Designing a minibinder for a Kluyvera ascorbata chaperone

A lone tryptophan sits on a beta strand of the target, a molecular chaperone from Kluyvera ascorbata, and marks the site addressed here by a 64-residue minibinder.

Target sequence: MASVTLVGTRIIYNSASKEKTLQFSNQDNKPSLVQIWVDSKAKNSSPDKASAPFIITPPIFRIDAKKSQLVRIMFSGKEKLPADRESVFYFNFLQVPAVNDKDKDKNKLLLMVTNNLKLFYRPVNLQGDPNQMADNLLVSRTGNSLTIKNPMPFHANISSATIVSNNKIQNIKNIKMIAPFSSQDFPIQGTFKKSQVTLKVINDYGVEIKRTYDF

Starting binder: MSYYLMFYKDPDKAILYIVKRLKLKIIESEEKETEDGKLIAYIAEDEDGQVYALPFFISKKDLN

Computed backbone of the complex, before any changes:
């Protein structure tokens, strides 16, 4: 359970903006230490190995009980990113709460909570509305595979996919975010002749939009 | 409840940076050897007397 919170589950960085400001809030009755880093990698990220074209100010801070701290994210310009599509990065923050007991006993439980959010770098003048992603996904069957095609210049953030066929339900395992202008195939079990798949697609506000597709 | 260990290439440099930026004083440290590397826990105090536990892990690849 994390006592320091950030509003929202993702960050949209508009390329026309000089910076993006985030507000961290400490919900606890004691202070916490926070360290922030941005990485191009989703997994095995650490502050000293992370690499991404963003500057975080401040990158490390103390946030007092029940107080808020503003953090700025600025695109550094050191890396050329595609102008025709969204790029994804990963915003990480680690929080370390102050110890309740003033005792410095070596048997104390050590608690560090790490949070990971997607950070989307979004160029200006991209075609379409990212909050209508579910309306634009194309679903089809290719042999023994379900194909989901993302024709938009934004990432398709899919949290779940459920197939219903002949009163049988099959959840697609390892459903992944689909990059701009890309498609993904998922193996399906059994024969599907009159089938539907229901996707939950996450919009810019973190809301799951449920949509059913025939395939 | 869960906790996470931070991986740093050079924990000694990392802790010096952290204590300087956050105005902390290291009170105590403890090391434990593991099969995969070494755990180092620093106990640090801020200017207001609040205490924090800062765990680090150094893999065997990084121990030389």

Every structure and binding outcome below is computed, and none is measured. Each design is compared with the parent sequence, meaning the best one so far, and its mutations carry forward only if it improves on that parent.

Problem: Y4F/L22E/V51F alters the binder's opening loop, first helix and third strand. How does it fare?

Solution: Computed binding goes down sharply. In the parent sequence, Leu22 rests against target Leu33, Ile60 and Phe61, a hydrophobic patch that probably suits a charged glutamate poorly. The mutant cannot be placed reliably on the target, however, and no single mutation can be blamed.

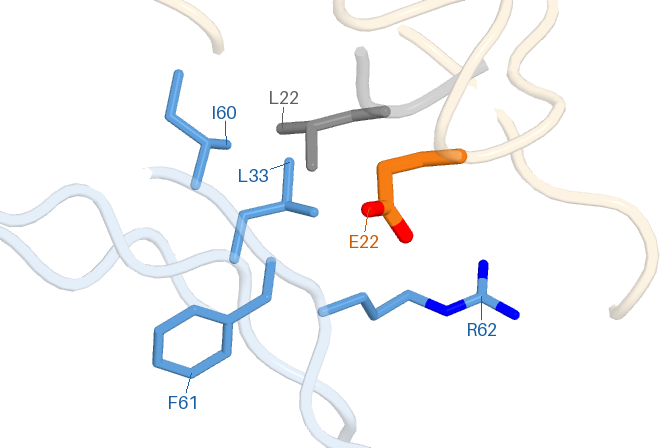
L22E with target Leu33, Ile60, Phe61 and Arg62; close-ups show the old side chain gray, the new one orange and target residues blue. In every panel, a dashed line is a polar contact in that particular model; the discussion ignores those that don't recur across predictions.

Problem: M1Y/Y8I/R21Y adds tyrosines at the binder's tip and in its helix, and removes one from the loop. What follows?

Solution: The combination is predicted to be very damaging. Binder Met1 has no steady partner, but Tyr8 hydrogen-bonds to target Gln35, which isoleucine's side chain cannot do, and Arg21 lies against target Pro59 and Ile60. With no dependable model of the new complex, the cause stays uncertain.

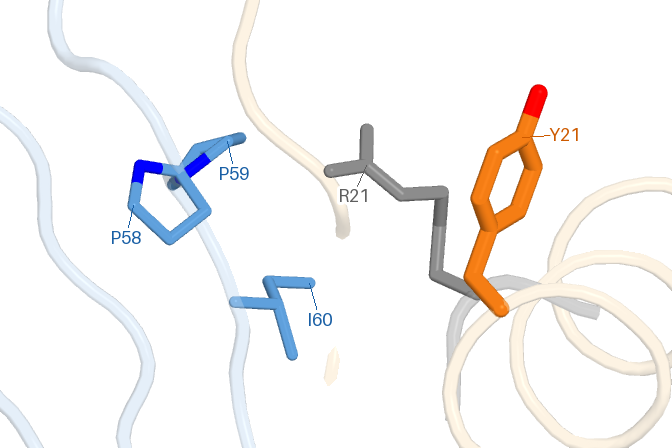
R21Y with target Pro58, Pro59 and Ile60.

Problem: What happens when F7P exchanges an aromatic loop residue for proline?

Solution: It is predicted to boost binding greatly, and this design becomes the parent sequence. Binder Phe7 offers a backbone hydrogen bond to target Ser46, whereas Pro7 nestles against target Trp37, Pro47 and Leu94. Its compact ring probably fits this nonpolar surface while stiffening the loop. Nearby, binder Met6 gains target Val96, and Tyr4 trades its backbone bond with target Met112 for packing against Leu110 and Met112.

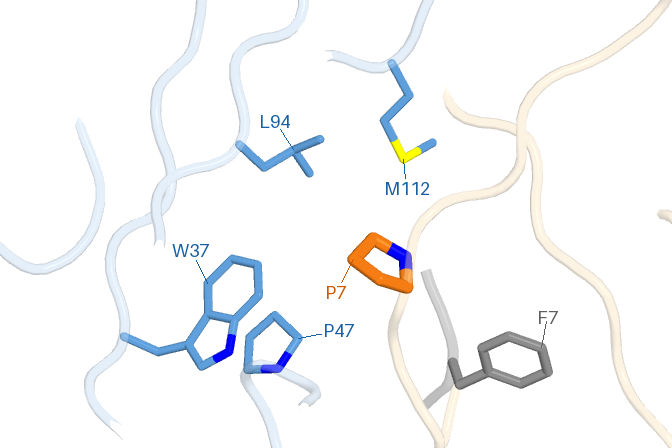
F7P with target Trp37, Pro47, Leu94 and Met112.

Problem: M1V/P7V/R21V places valine at two loop positions and one in the helix. Which way does the prediction move?

Solution: Computed binding falls steeply. Binder Val7 only grazes target Ser46 and Asp48, Val1 loses target Leu109, and Val21 hardly reaches target Ile60 as the binder shifts. Losing the proline's fit is a plausible cause, though it is not isolated.

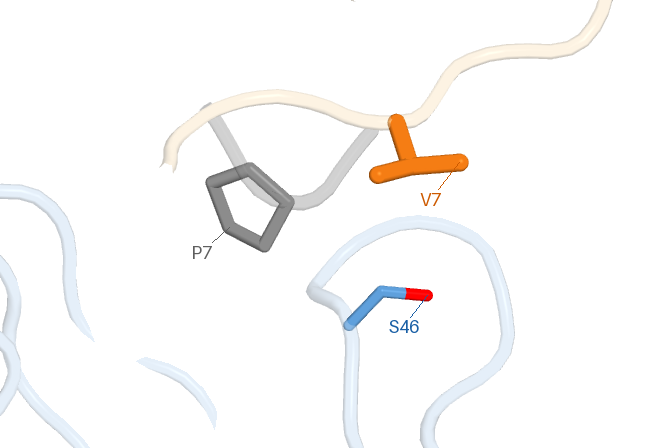
P7V with target Ser46, the old binder overlaid on the new pose.

Problem: What does A53F, a larger side chain on the third strand, do?

Solution: It is predicted to be tolerated, without benefit, so the parent sequence stays. Binder Ala53 skims target Val96, Val99 and Leu110, while Phe53 leans on target Lys106. Contact with a flexible lysine may be worth little.

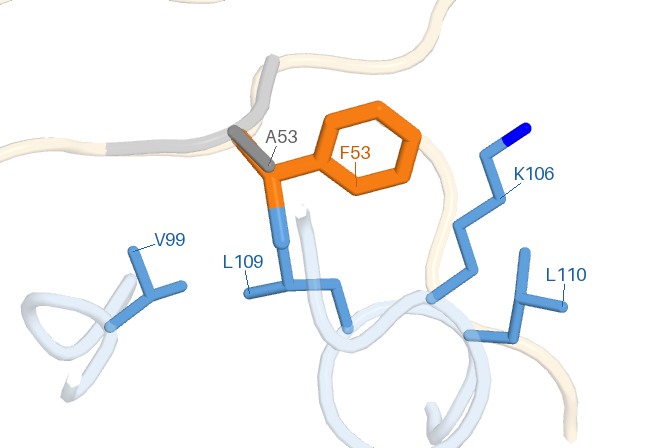
A53F with target Val99, Lys106, Leu109 and Leu110.

Problem: D10N/A53F combines that mutation with removal of a loop charge. What is the effect?

Solution: Computed binding is about unchanged, and neither mutation is kept. Binder Asn10 retains the backbone hydrogen bond to target Asp48, suggesting that the charge is dispensable. Phe53 now meets target Leu110, while binder Glu28 and Ile43 lose target Lys102.

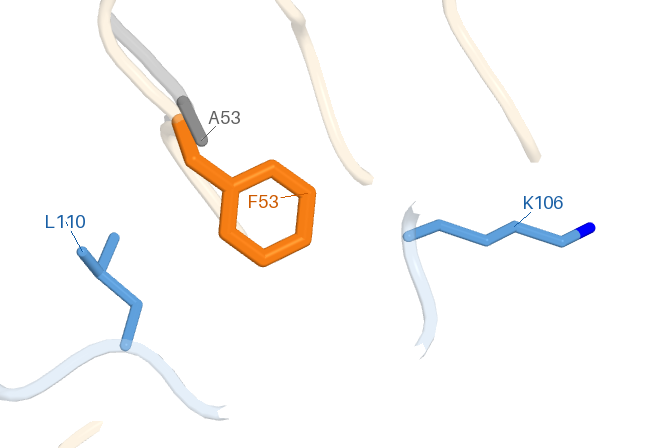
A53F with target Lys106 and Leu110.

Problem: How does the third strand respond to P55K?

Solution: The mutation is predicted to diminish binding severely. Binder Pro55 has no steady contact in this parent, and Lys55 gains a backbone hydrogen bond with target Leu110. Yet the binder moves, separating its Tyr4 from target Leu110 and Met112 and its Met6 from target Val96. The proline may help position the opening loop.

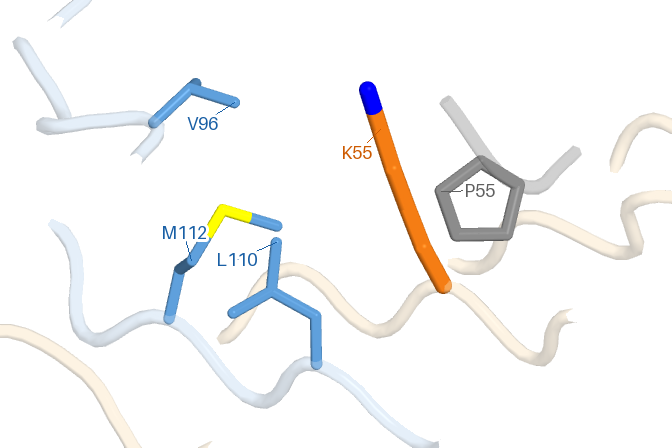
P55K with target Val96, Leu110 and Met112.

Problem: What does M1V do alone, at the binder's tip?

Solution: Computed binding holds level, and Met1 stays. Methionine touches target Leu109, whereas valine just brushes target Leu111. The position seems undemanding, which points to P7V or R21V as the likelier trouble in the triple-valine design.

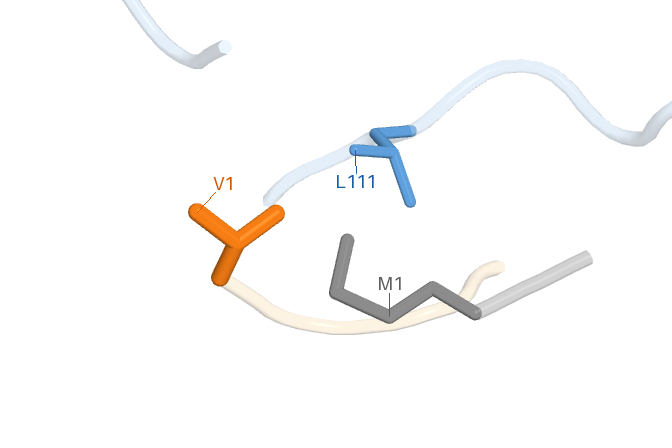
M1V with target Leu111, the old binder overlaid on the new pose.

Problem: R21Q/Q50Y removes a helix charge and adds a ring to the third strand. What results?

Solution: Computed binding goes up, and both mutations enter the parent sequence. Binder Gln21 packs against target Ile60 as arginine does, while Tyr50 keeps glutamine's contact with target Pro31 and adds Ala98. The broad ring may cover this surface better, but the pair shares the credit.

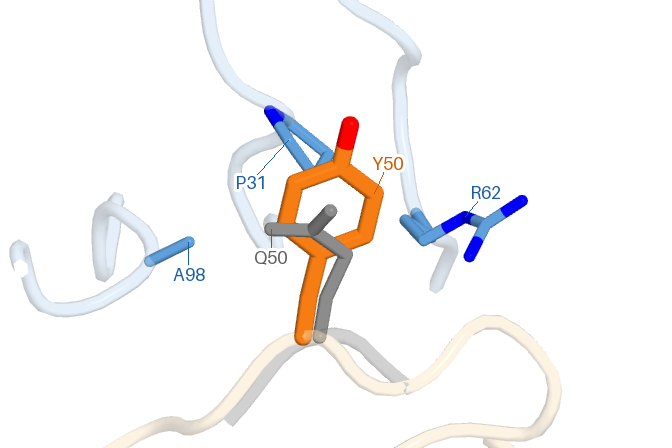
Q50Y with target Pro31, Arg62 and Ala98.

Problem: Y8F/Y50Q removes a hydroxyl from the loop and restores the strand's glutamine. How does it compare?

Solution: This pair is predicted to be highly damaging. Binder Phe8 still lies against target Pro47 and Asp48 but cannot hydrogen-bond to Gln35, and binder Gln50 gives up target Ala98. Either loss could matter.

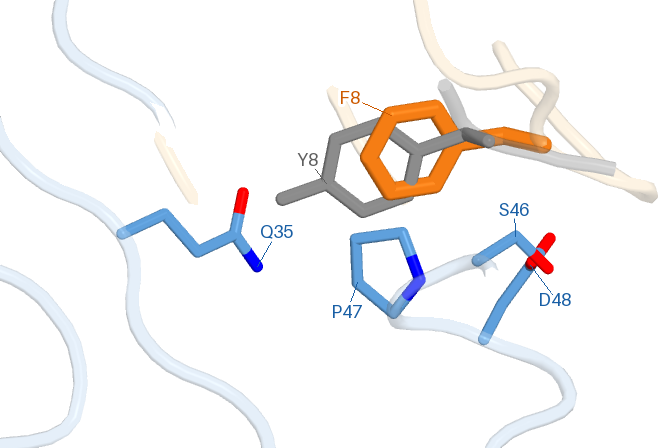
Y8F with target Gln35, Ser46, Pro47 and Asp48.

Problem: What comes of K9Y/L22Q, with an aromatic residue in the loop and an amide in the helix?

Solution: Computed binding goes down. Binder Tyr9 keeps the backbone bond to target Asp48 and the contact with Lys49, but loses Ser46. Binder Gln22 holds target Ile60 while releasing Leu33 and Phe61, consistent with that patch preferring a nonpolar partner.

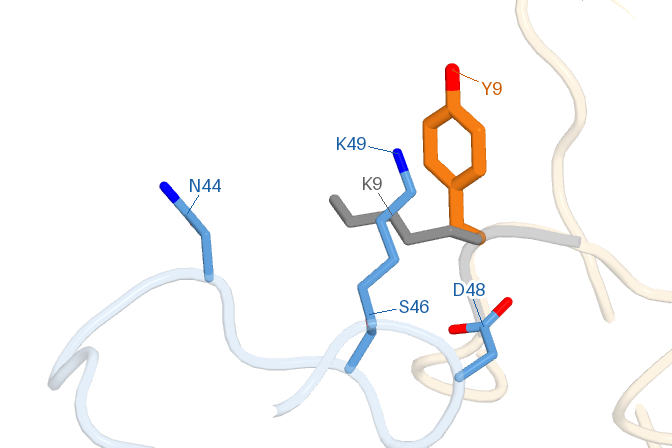
K9Y with target Asn44, Ser46, Asp48 and Lys49.

Problem: M6E/I18M/D46G spans the loop, helix and second strand. What is predicted?

Solution: The design is predicted to diminish binding greatly. Binder Glu6 loses methionine's packing against target Leu94 and Met112, and Gly46 cannot form aspartate's salt bridge with target Arg62. Binder position 18 makes only glancing contact either way. The binder shifts and its Pro7 leaves target Pro47 and Leu94, perhaps because two separate anchors fail together.

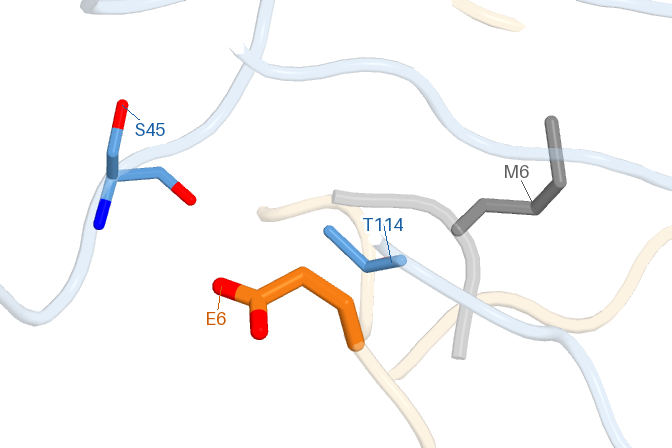
M6E with target Ser45 and Thr114, the old binder overlaid on the new pose.

Problem: V51I adds one carbon to a third-strand side chain. Does it matter?

Solution: The mutation is predicted to be tolerated but no better, and is not kept. Binder Ile51 loses valine's contact with target Lys104 and preserves the backbone hydrogen bond with target Val99. Both residues favor strands, which may explain the tie.

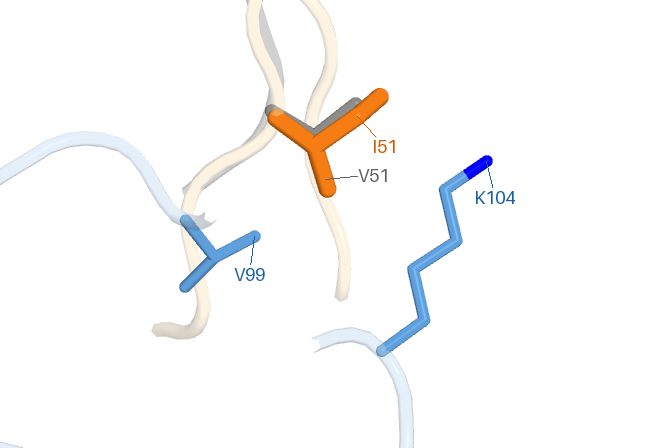
V51I with target Val99 and Lys104.

Problem: How does Y8F/P55E fare, pairing phenylalanine in the loop with an acid in the third strand?

Solution: Computed binding drops far below that of the parent sequence. Binder Phe8 again lacks the bond to target Gln35. Pro55 touches target Met112 in this parent, whereas Glu55 meets target Leu110, and binder Met6 also loses Met112. Both positions figure in earlier setbacks, so either may contribute.

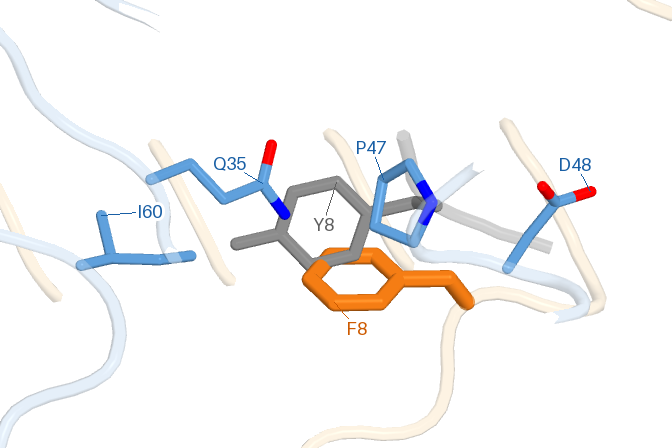
Y8F with target Gln35, Pro47, Asp48 and Ile60, the old binder overlaid on the new pose.

Problem: S2G/P7K/Q21R changes two loop residues and returns arginine to the helix. What happens?

Solution: Together they are predicted to be severely damaging. Binder Lys7 abandons target Trp37, Pro47 and Leu94 and scarcely reaches Asp48. The binder is displaced, its Arg21 loosens from target Ile60, and its position 2 remains marginal. As with valine, the missing proline ring is a reasonable but unproven explanation.

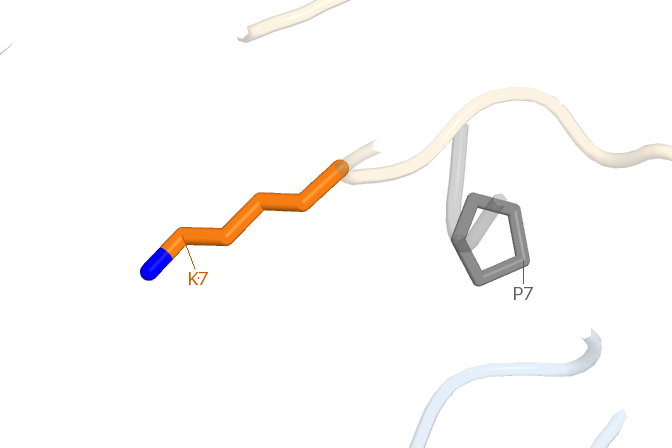
P7K, the old binder overlaid on the new pose, with no target residue near enough to draw.

Problem: Y4N/L5V/V51I shrinks two loop residues and revisits the strand isoleucine. Where does it land?

Solution: The trio is predicted to be advantageous and joins the parent sequence. Binder Asn4 replaces tyrosine's packing against target Met112 with a hydrogen bond to the backbone of target Leu110. Val5, like leucine, only skims Met112. Binder Ile51 adds packing against target Val99, and Met6 regains target Val96. Since V51I alone is neutral, the loop mutations probably contribute.

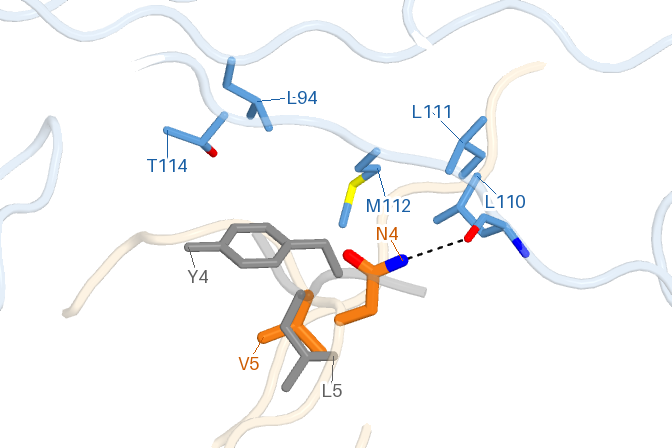
Y4N/L5V with target Leu94, Leu110, Leu111, Met112 and Thr114.

Problem: Y8R/Y50F replaces a tyrosine in the loop and another in the third strand. What is the outcome?

Solution: Computed binding goes down by a wide margin. The local contacts do not explain it: binder Arg8 keeps the bond to target Gln35 and adds a salt bridge with target Asp48, while Phe50 retains target Pro31 and Ala98. The binder shifts, however, and its Pro7 loses target Pro47 and Leu94, which may outweigh the new charge pair.

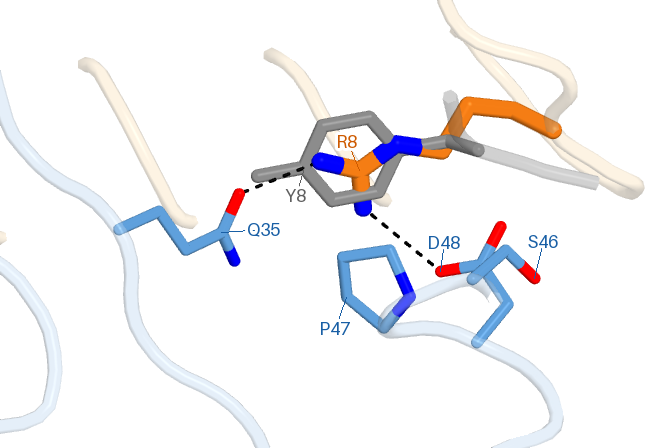
Y8R with target Gln35, Ser46, Pro47 and Asp48.

Problem: What does Y50L, an aliphatic residue in place of the strand's ring, do alone?

Solution: It is predicted to diminish binding. Binder Leu50 keeps target Pro31 but exchanges Ala98 for Arg62, and binder Tyr8 loses its packing against target Gln35. Spanning Pro31 and Ala98 appears to take an aromatic ring.

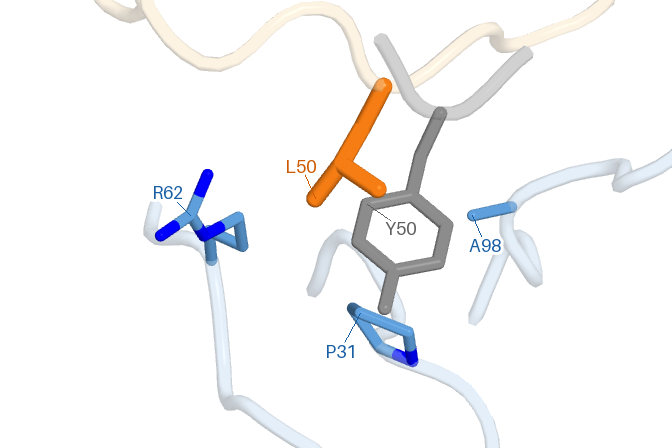
Y50L with target Pro31, Arg62 and Ala98.

The best design overall carries Y4N/L5V/F7P/R21Q/Q50Y/V51I. Its computed binding is far above the starting binder's, and its interface is predicted with confidence.

Final binder: MSYNVMPYKDPDKAILYIVKQLKLKIIESEEKETEDGKLIAYIAEDEDGYIYALPFFISKKDLN

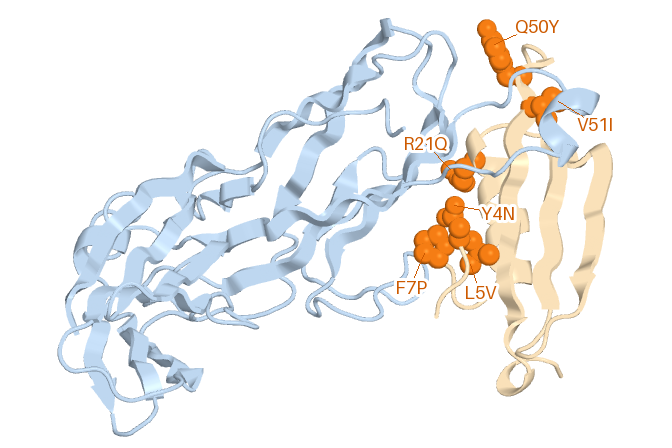
The final complex, with the target pale blue, the binder pale orange and side chains that differ from the start as orange spheres.

The predictions favor a closely fitted opening loop. The clearest preference is proline at binder position 7, against target Trp37, Pro47 and Leu94. Combined mutations also support Met6 against target Leu94, Val96 and Met112, Tyr8 with both its ring and its bond to target Gln35, and Asn4 reaching the backbone of target Leu110.

Beyond the loop, the favored binder offers nonpolar Leu22 to target Leu33, Ile60 and Phe61, aromatic Tyr50 to target Pro31 and Ala98, and its own Asp46 and Asp48 to target Arg62. It keeps Pro55, along with valine or isoleucine at position 51 for backbone pairing with target Val99. Binder positions 1, 10 and 53 allow some variation.

The predictions argue against replacing Pro7 or Pro55, putting polar residues on the hydrophobic patches, or accepting a new hydrogen bond or salt bridge at the cost of the loop's packing.